Antibody Fv variants against an ArsR-family DNA-binding transcriptional regulator from Actinomycetes

Target sequence: MSDGVFAALANPTRRAVLTLLQRNGPMAVGDIAAALDVVGPTLSGHLKVLRAADLVDTRRQGTTIRYVTKMSVLEGAIAELMENMRLGARNGEVSDGDD

Starting Fv: VH: QVQLQESGPGLVKPSETLSLTCTVSGFSVSGYPWHWVRQAPGKGLEWLGVIESDGDTDYNTPFTSRLTISVDTSKNQFSLKLSSVTAADTAVYYCARGGDDASAHWGQGTLVTVSS VL: EIVLTQSPDFQSVTPKEKVTITCRASQSIDKFLHWYQQKPDQSPKLLIKFATTLVSGIPSRFSGSGSGTDFTLTINSLEAEDAATYYCQQVLTLPLTFGQGTKLEIK

In silico complex, binder last:
């Protein structure tokens, strides 16, 4: 659901995680922590929230687990919000051109 | 420059409550996790607990029933209360900032002696 | 709880020599390992974060290596001011824990 996505984005560290992963590609949790200067317990909590919102996923590479962004989920949530706002504006189309 | 300064009584009687305050300068207490660490004379460092930026706390297991960490944003301070102290709680107590520049900022430390 | 064991407990060293201190974790902690320096009557000072990242303002003679369970702090050319006790800390899980310390003295 898109509501879970926007709730997950309400925290600046979680947004930084997504930006970092988008910029760098898949990263192990230790490398994420080092890049964001966030200790393990704090980062683990944020990753759980992001994963519950389906904004990140994990890939196993041997004994290493790497996090990846699911930008299609974010893009889908934004597109749904924008479409709902456009449908609201179109429903008021008799007021179209009102200033 | 960021500065952290512990304050409180240097002597506490057994069974009473040890109460310390960390005064923060140069940064707001809001938006960062804050830690307490102690060091008994001649011994190593022992992590006591943290208060997260959202107010959530986590305490080291031996202290879960005795330790309270809190924040006073109006005074730019955070504090520690440790109840039912014994001689084993005699230590230098440090406050420290966590978060984005994690563990780079420690207070000067204050010795608390538990003695009759 | 994750136990950190440092080696050696004590080392007496000559200036300009290379110093190596090790920290072993009781289970894998990835790169979630910090190194601190503590001089007498002072608070601990962060040297290395996340196993390998040198903290801004720390001299480049300090370096850290390792991941998983075995970690090393290296001082490439010891200075007199480096006489101190050094601690590792794991920052992967609560409770956060420290190694027992390694004391360096100048010969």
């Amino acid at each position: 659901m898109s509501d879970g996505v926007f709730a997950a984005l309400a925290n600046p560290t979680r947004r930084a995680v997504l930006t970092l992963l988008q910029r760098n590609g898949p990263m192990a949790v230790g490398d994420i922590a080092a890049a964001l200067d966030v200790v393990g317990p704090t980062l683990s909590g944020h990753l759980k929230v992001l994963r519950a919102a389906d904004l990140v996923d994990t890939r196993r590479q041997g004994t290493t687990i790497r996090y990846v962004t699911k930008m299609s989920v974010l893009e889908g949530a934004i597109a749904e919000l924008m479409e709902n706002m456009r449908l609201g504006a179109r429903n008021g189309e008799v007021s179209d051109g009102d200033d | 420059q960021v500065q952290l300064q512990e304050s409180g009584p240097g002597l506490v009687k057994p069974s009473e409550t040890l109460s310390l305050t960390c005064t923060v300068s140069g940064f707001s207490v809001s938006g960062y996790p804050w830690h307490w660490v102690r060091q008994a004379p001649g011994k190593g460092l022992e992590w006591l607990g943290v208060i997260e930026s959202d107010g959530d706390t986590d305490y080291n297991t031996p202290f879960t029933s005795r330790l309270t960490i809190s924040v006073d944003t109006s005074k730019n301070q955070f504090s520690l209360k440790l109840s039912s102290v014994t001689a084993a709680d005699t230590a230098v107590y440090y406050c420290a900032r966590g978060g984005d520049d994690a563990s780079a900022h420690w207070g000067q430390g204050t010795l608390v002696t538990v003695s009759s | 709880e994750i136990v950190l064991t440092q080696s050696p407990d004590f080392q007496s060293v000559t200036p300009k020599e290379k110093v190596t201190i090790t920290c072993r974790a009781s289970q894998s902690i990835d790169k979630f390992l910090h190194w601190y320096q503590q001089k007498p009557d002072q608070s601990p000072k962060l040297l290395i974060k996340f196993a390998t990242t040198l903290v801004s303002g720390i001299p480049s003679r300090f370096s850290g290596s390792g991941s998983g369970t075995d970690f090393t702090l290296t001082i490439n050319s010891l200075e007199a001011e480096d006489a101190a006790t050094y601690y590792c800390q794991q920052v992967l899980t609560l409770p956060l824990t420290f190694g027992q310390g390694t004391k360096l003295e100048i010969k």

The site centered on the largely helical target stretch V29–P41, which includes the loop residues D37, V38 and V39. The light chain supplied most of the starting contacts, with its F32 and F50 against target A33 and nearby residues, and its K49 paired with target D37. Residues are numbered sequentially along each chain, not by an antibody scheme. All structures and changes in binding were computed, and none was measured.

The first candidate introduced heavy-chain G98F/D100N into the starting Fv, the initial baseline. G98 had no steady target contact, and D100 only grazed target L36, D37 and V38. Predicted binding was much stronger, and both mutations were kept. F98 lightly touched target D37 and V39, while N100 formed a backbone-to-backbone hydrogen bond with D37. Heavy-chain E52 and S53 gained hydrogen bonds to target T42 and N11, respectively, although light-chain F32 and F50 lost some packing. Removing a negative charge near target D37 and filling space beside the loop may both have helped.

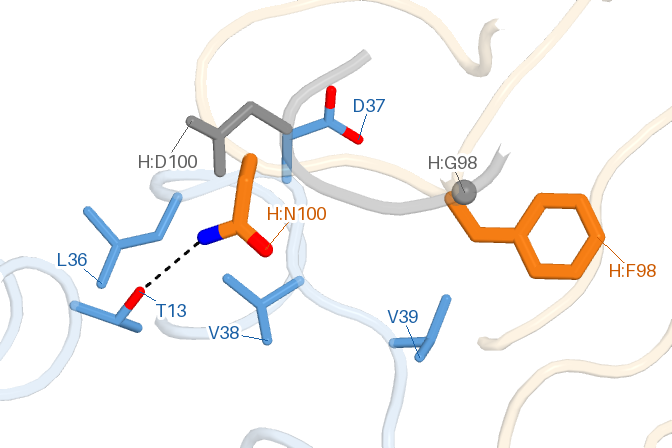
Heavy-chain G98F/D100N near target T13 and L36–V39, with old side chains gray, new ones orange and target residues blue. Each close-up shows one of several predicted models, with close polar atoms joined by dashes; some don't hold up in repeat predictions, and the text doesn't count them.

Heavy-chain N100H was paired with light-chain V91N. N100 bonded to the target D37 backbone, while V91 rested against target V39 and bonded to the G40 backbone. This candidate was inferior by the score. Both replacements preserved those contacts, but light-chain L96 lost its packing against target P41. A polar asparagine may have been a poorer neighbor for the hydrophobic target V39.

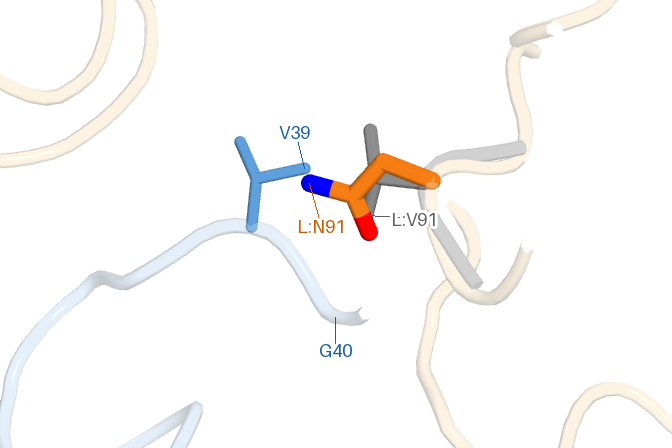
Light-chain V91N beside target V39 and G40.

Heavy-chain D101G and light-chain L92I altered residues in marginal contact, the former with target D37 and the latter with target G40 and P41. The pair was superior by the score and entered the baseline. Contacts remained faint, with G101 also brushing target L36. Less repulsion from target D37 was a plausible cause, although the mutations were not separated.

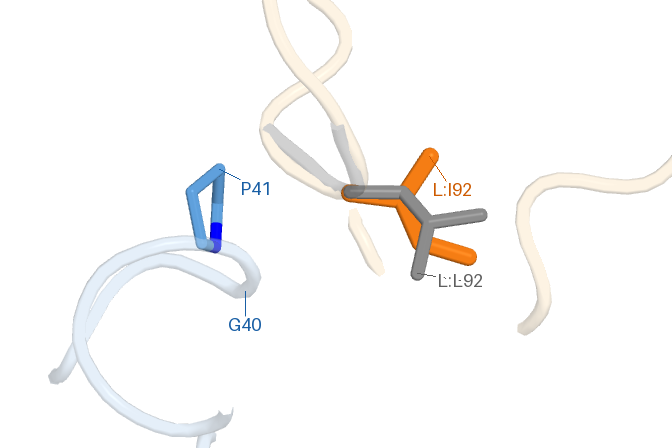
Light-chain L92I beside target G40 and P41.

In light-chain F50H/I92L, the outgoing phenylalanine lay against target A33, A34 and D37, and the isoleucine grazed target G40 and P41. Predicted binding became much weaker. H50 hydrogen-bonded to the target A33 backbone but no longer packed against D37. Heavy-chain S53 lost its bond to target N11, and light-chain K31 its packing against target G30. The alanine-rich surface probably suited a nonpolar ring better.

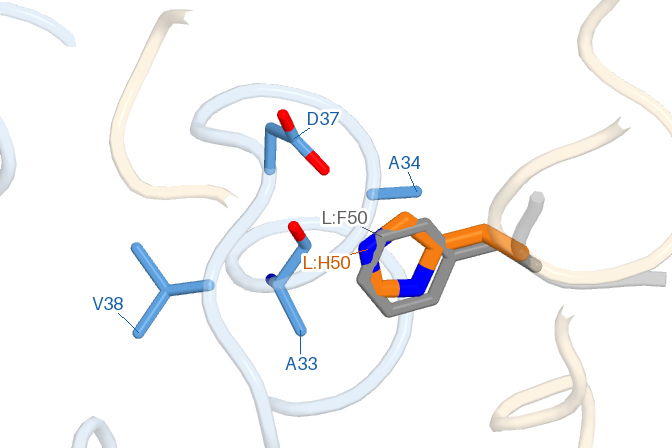
Light-chain F50H with target A33, A34, D37 and V38.

Heavy-chain G31N/N100V changed a glycine whose backbone bonded to target N11 and an asparagine that now bonded to target T13 as well as D37. By the score, the result was far inferior. The backbone bonds survived, N31 packed against target P12, and heavy-chain A102 gained a backbone bond to target D37. The bond to target T13, which a valine side chain cannot make, disappeared and may have outweighed these gains.

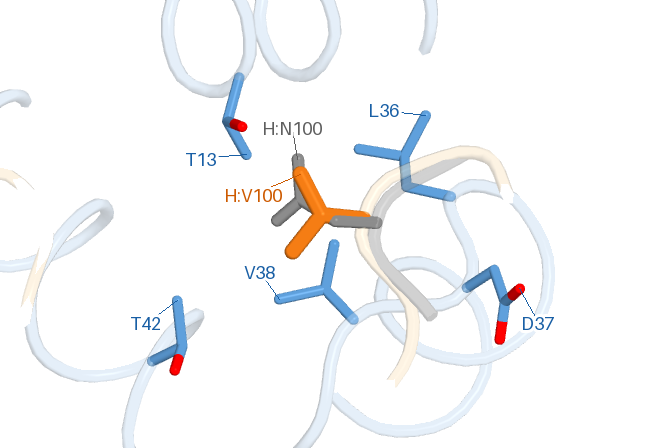
Heavy-chain N100V with target T13, L36–V38 and T42.

Light-chain K31G/I92M replaced a lysine that packed against target G30 and formed a salt bridge with target D31, along with the isoleucine bordering target G40 and P41. Predicted binding was stronger, and this became the baseline. The new glycine had no steady contact, and M92 remained peripheral. Heavy-chain N100 gained packing against target V38, while heavy-chain P33 lost it against target T42. These shifts did not clearly explain the gain, though a salt bridge can contribute little once the cost of shedding water is paid.

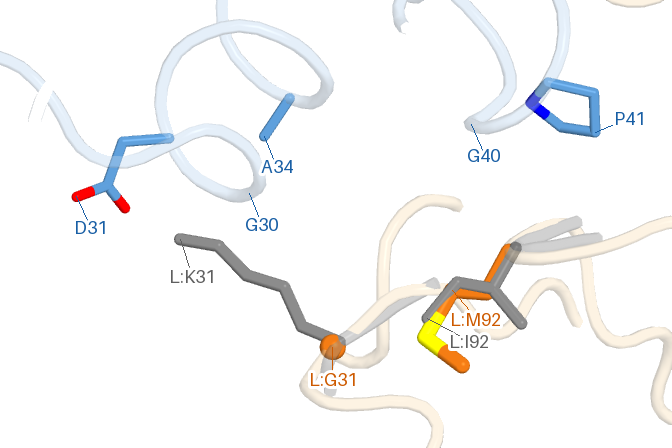
Light-chain K31G/I92M with target G30, D31, A34, G40 and P41.

Heavy-chain Y32F came with light-chain M92L. Y32 rested on target P12, and M92 skimmed target G40 and P41. The candidate proved far inferior by the score. Its contacts were essentially unchanged and did not reveal whether the tyrosine hydroxyl or the flexible methionine had mattered.

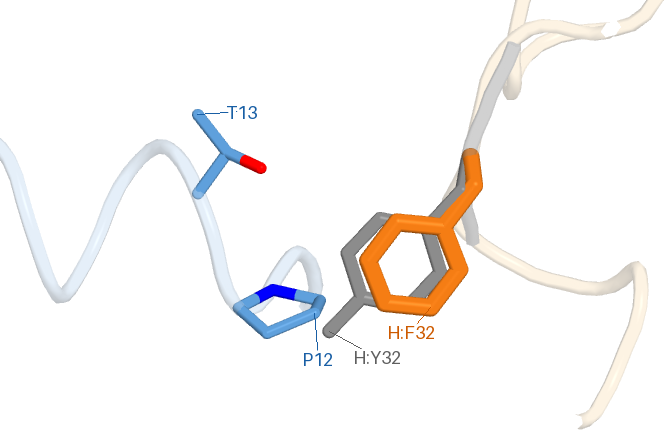
Heavy-chain Y32F beside target P12 and T13.

Light-chain F32K/T93W exchanged a ring lying across target G30, A33 and G40 and a threonine just reaching target P41. Much weaker binding was predicted, and the complex could not be modelled with confidence. Lysine may have been a poor substitute for a flat ring over these small residues, or tryptophan may have crowded the site.

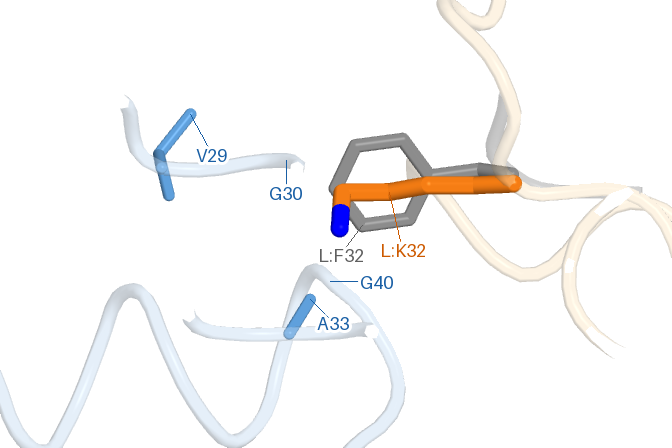
Light-chain F32K overlaid on the baseline pose, with target V29, G30, A33 and G40.

Heavy-chain P33M/N100P involved a proline in slight contact with target T42 and the asparagine engaging target T13, D37 and V38. The score placed this candidate far below the baseline, and its binding geometry was uncertain. Proline lacks both a backbone amide hydrogen and a polar side chain, so it may have disrupted bonding at position 100.

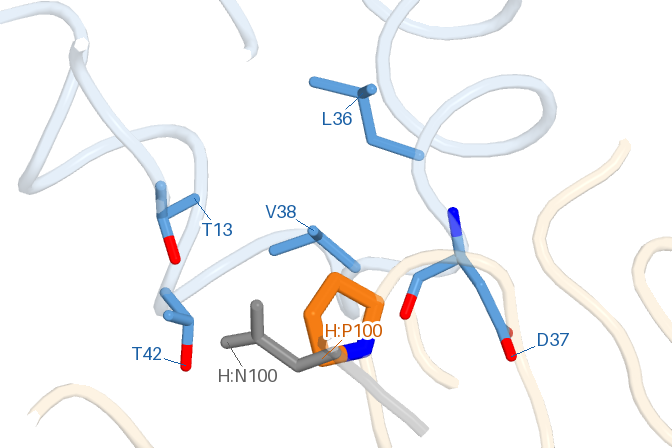
Heavy-chain N100P overlaid on the baseline pose, with target T13, L36–V38 and T42.

Heavy-chain A102D was combined with light-chain L94F. A102 grazed target D37, and L94 packed against target P41. Predicted binding was weaker. Both contacts persisted, but packing was lost between light-chain L96 and target P41, and between heavy-chain N100 and target V38. Repulsion from target D37 or displacement by the larger ring could have been responsible.

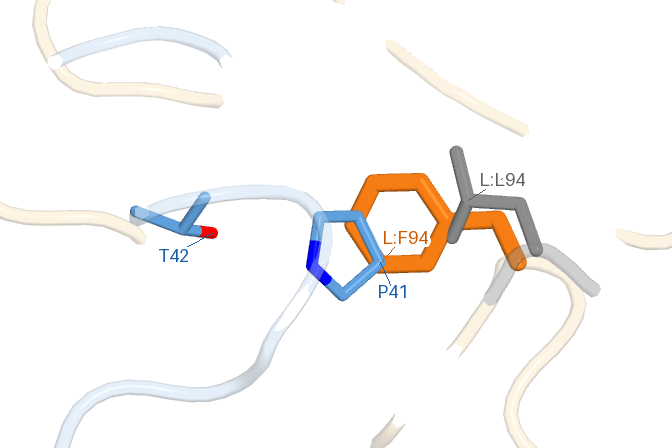
Light-chain L94F beside target P41 and T42.

Heavy-chain S53E/N100D placed acids where serine had bonded to target N11 and asparagine had engaged target T13, D37 and V38. The pair was far inferior by the score. E53 bonded to target H46 instead, and D100 retained only the backbone bond to target D37. Heavy-chain G101 gained a backbone bond to target L36, but heavy-chain G31, Y32 and E52 lost contacts. The result again suggested a penalty for negative charge near target D37.

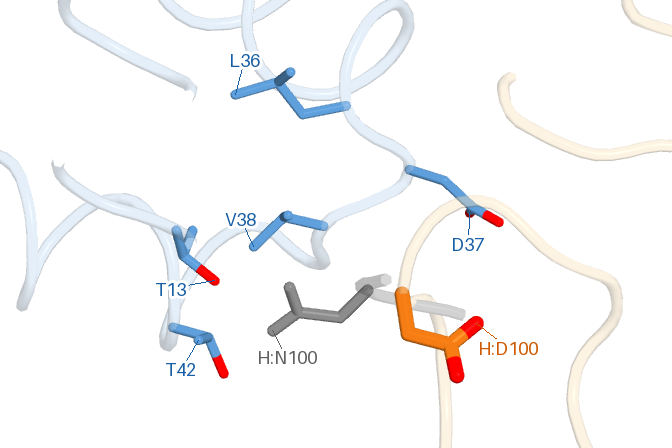
Heavy-chain N100D with target T13, L36–V38 and T42.

Heavy-chain G99Y and light-chain V91L enlarged a glycine at the edge of target D37 and the valine contacting target V39 and G40. Predicted binding weakened greatly, and no reliable pose emerged. One or both positions may have lacked room for a larger side chain.

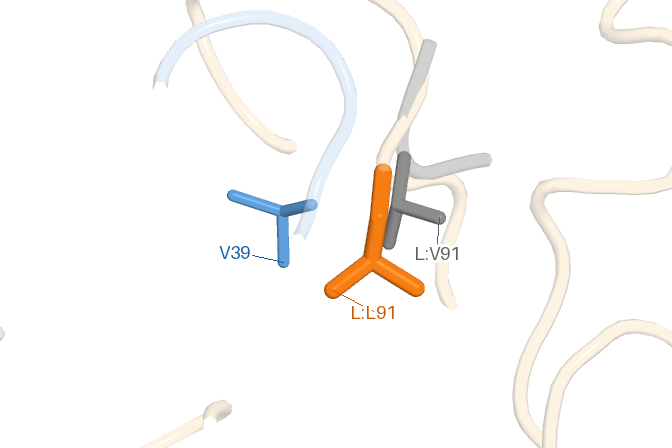
Light-chain V91L overlaid on the baseline pose, with target V39.

In heavy-chain G31T/F98Y, the glycine had bonded through its backbone to target N11, and the phenylalanine had brushed target D37 and V39. This candidate was inferior by the score. Y98 packed against target V39, but T31 lost the bond and only grazed target P12. Heavy-chain Y32 and N100 also lost packing, suggesting that the closer contact at position 98 did not repay the disturbance elsewhere.

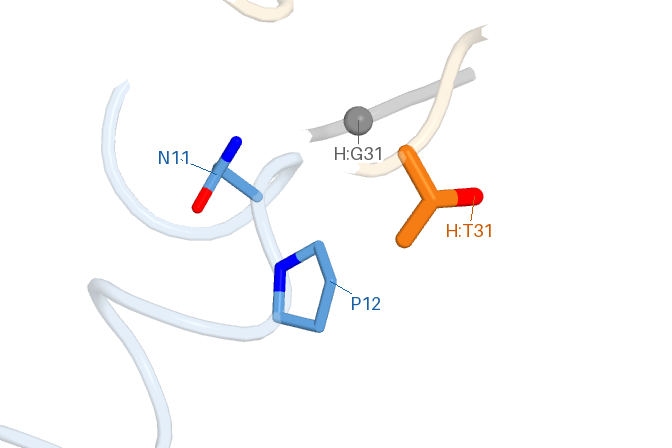
Heavy-chain G31T beside target N11 and P12.

Light-chain K49V/L94Y replaced the framework lysine salt-bridged to target D37 and the leucine against target P41. Weaker binding was predicted. V49 scarcely reached target D37, whereas Y94 kept the packing and added a hydrogen bond to target T42. Light-chain L96 and heavy-chain N100 lost packing, as in the candidate carrying light-chain L94F, so both the missing charge pair and the aromatic bulk were possible causes.

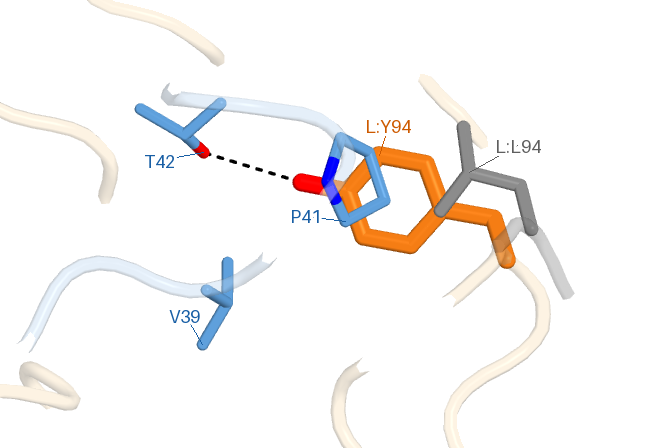
Light-chain L94Y with target V39, P41 and T42.

Heavy-chain N100D and light-chain K49F changed two partners of target D37, one bonded to its backbone and one paired with its charge. By the score, the combination was far inferior, and its placement on the target was unresolved. Adding an acid while removing the lysine probably made the surroundings of target D37 electrostatically unfavorable.

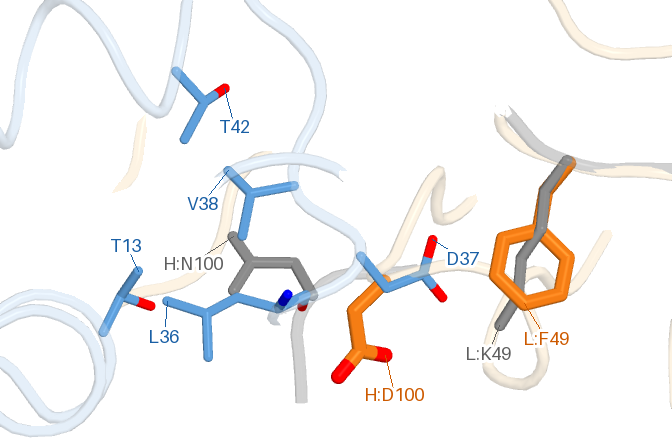
Heavy-chain N100D and light-chain K49F overlaid on the baseline pose, with target T13, L36–V38 and T42.

Heavy-chain Y32W and light-chain L94M altered residues resting on target P12 and P41, respectively. Predicted binding was much weaker. Both replacements still packed against their prolines, so the contacts left the loss unexplained.

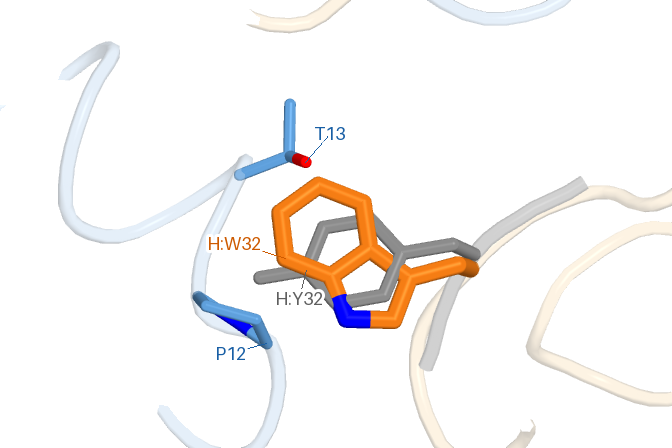
Heavy-chain Y32W beside target P12 and T13.

The best design overall was the sixth candidate, which carried heavy-chain G98F/D100N/D101G and light-chain K31G/L92M relative to the start. It was far superior to the starting Fv by the score, and its interface was predicted with confidence.

Final Fv: VH: QVQLQESGPGLVKPSETLSLTCTVSGFSVSGYPWHWVRQAPGKGLEWLGVIESDGDTDYNTPFTSRLTISVDTSKNQFSLKLSSVTAADTAVYYCARFGNGASAHWGQGTLVTVSS VL: EIVLTQSPDFQSVTPKEKVTITCRASQSIDGFLHWYQQKPDQSPKLLIKFATTLVSGIPSRFSGSGSGTDFTLTINSLEAEDAATYYCQQVMTLPLTFGQGTKLEIK

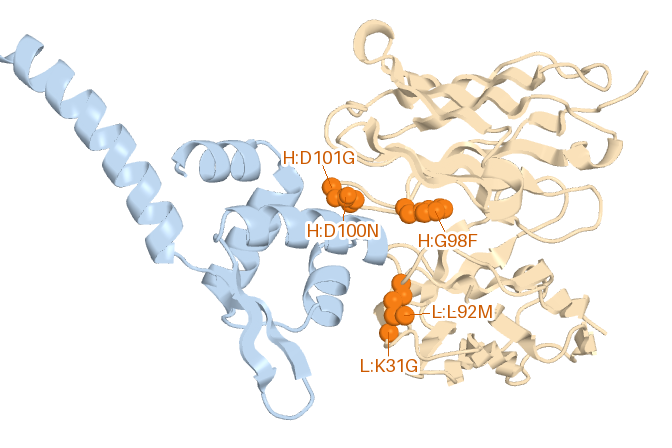
The final complex, with the target pale blue, the Fv pale orange and side chains differing from the start as orange spheres.

The predictions favored a binder that met target D37 with a positive charge at light-chain K49 and a neutral amide at heavy-chain N100, which also reached target T13 and V38. Nonpolar packing came from the rings of light-chain F32 and F50 around target A33, compact light-chain V91 against target V39, and aliphatic light-chain L94 and L96 against target P41. Heavy-chain G31 and S53 supplied hydrogen bonds to target N11, heavy-chain Y32 covered target P12, and heavy-chain E52 bonded to target T42. The salt bridge to target D31 appeared dispensable.

The predictions disfavored acids at heavy-chain positions 100–102, polar replacements at light-chain 32, 50 and 91, and loss of the lysine at light-chain 49. Added bulk at heavy-chain 31, 32 and 99 or light-chain 94 also accompanied weaker predicted binding. Because every candidate changed two residues, these preferences for individual positions remained inferences.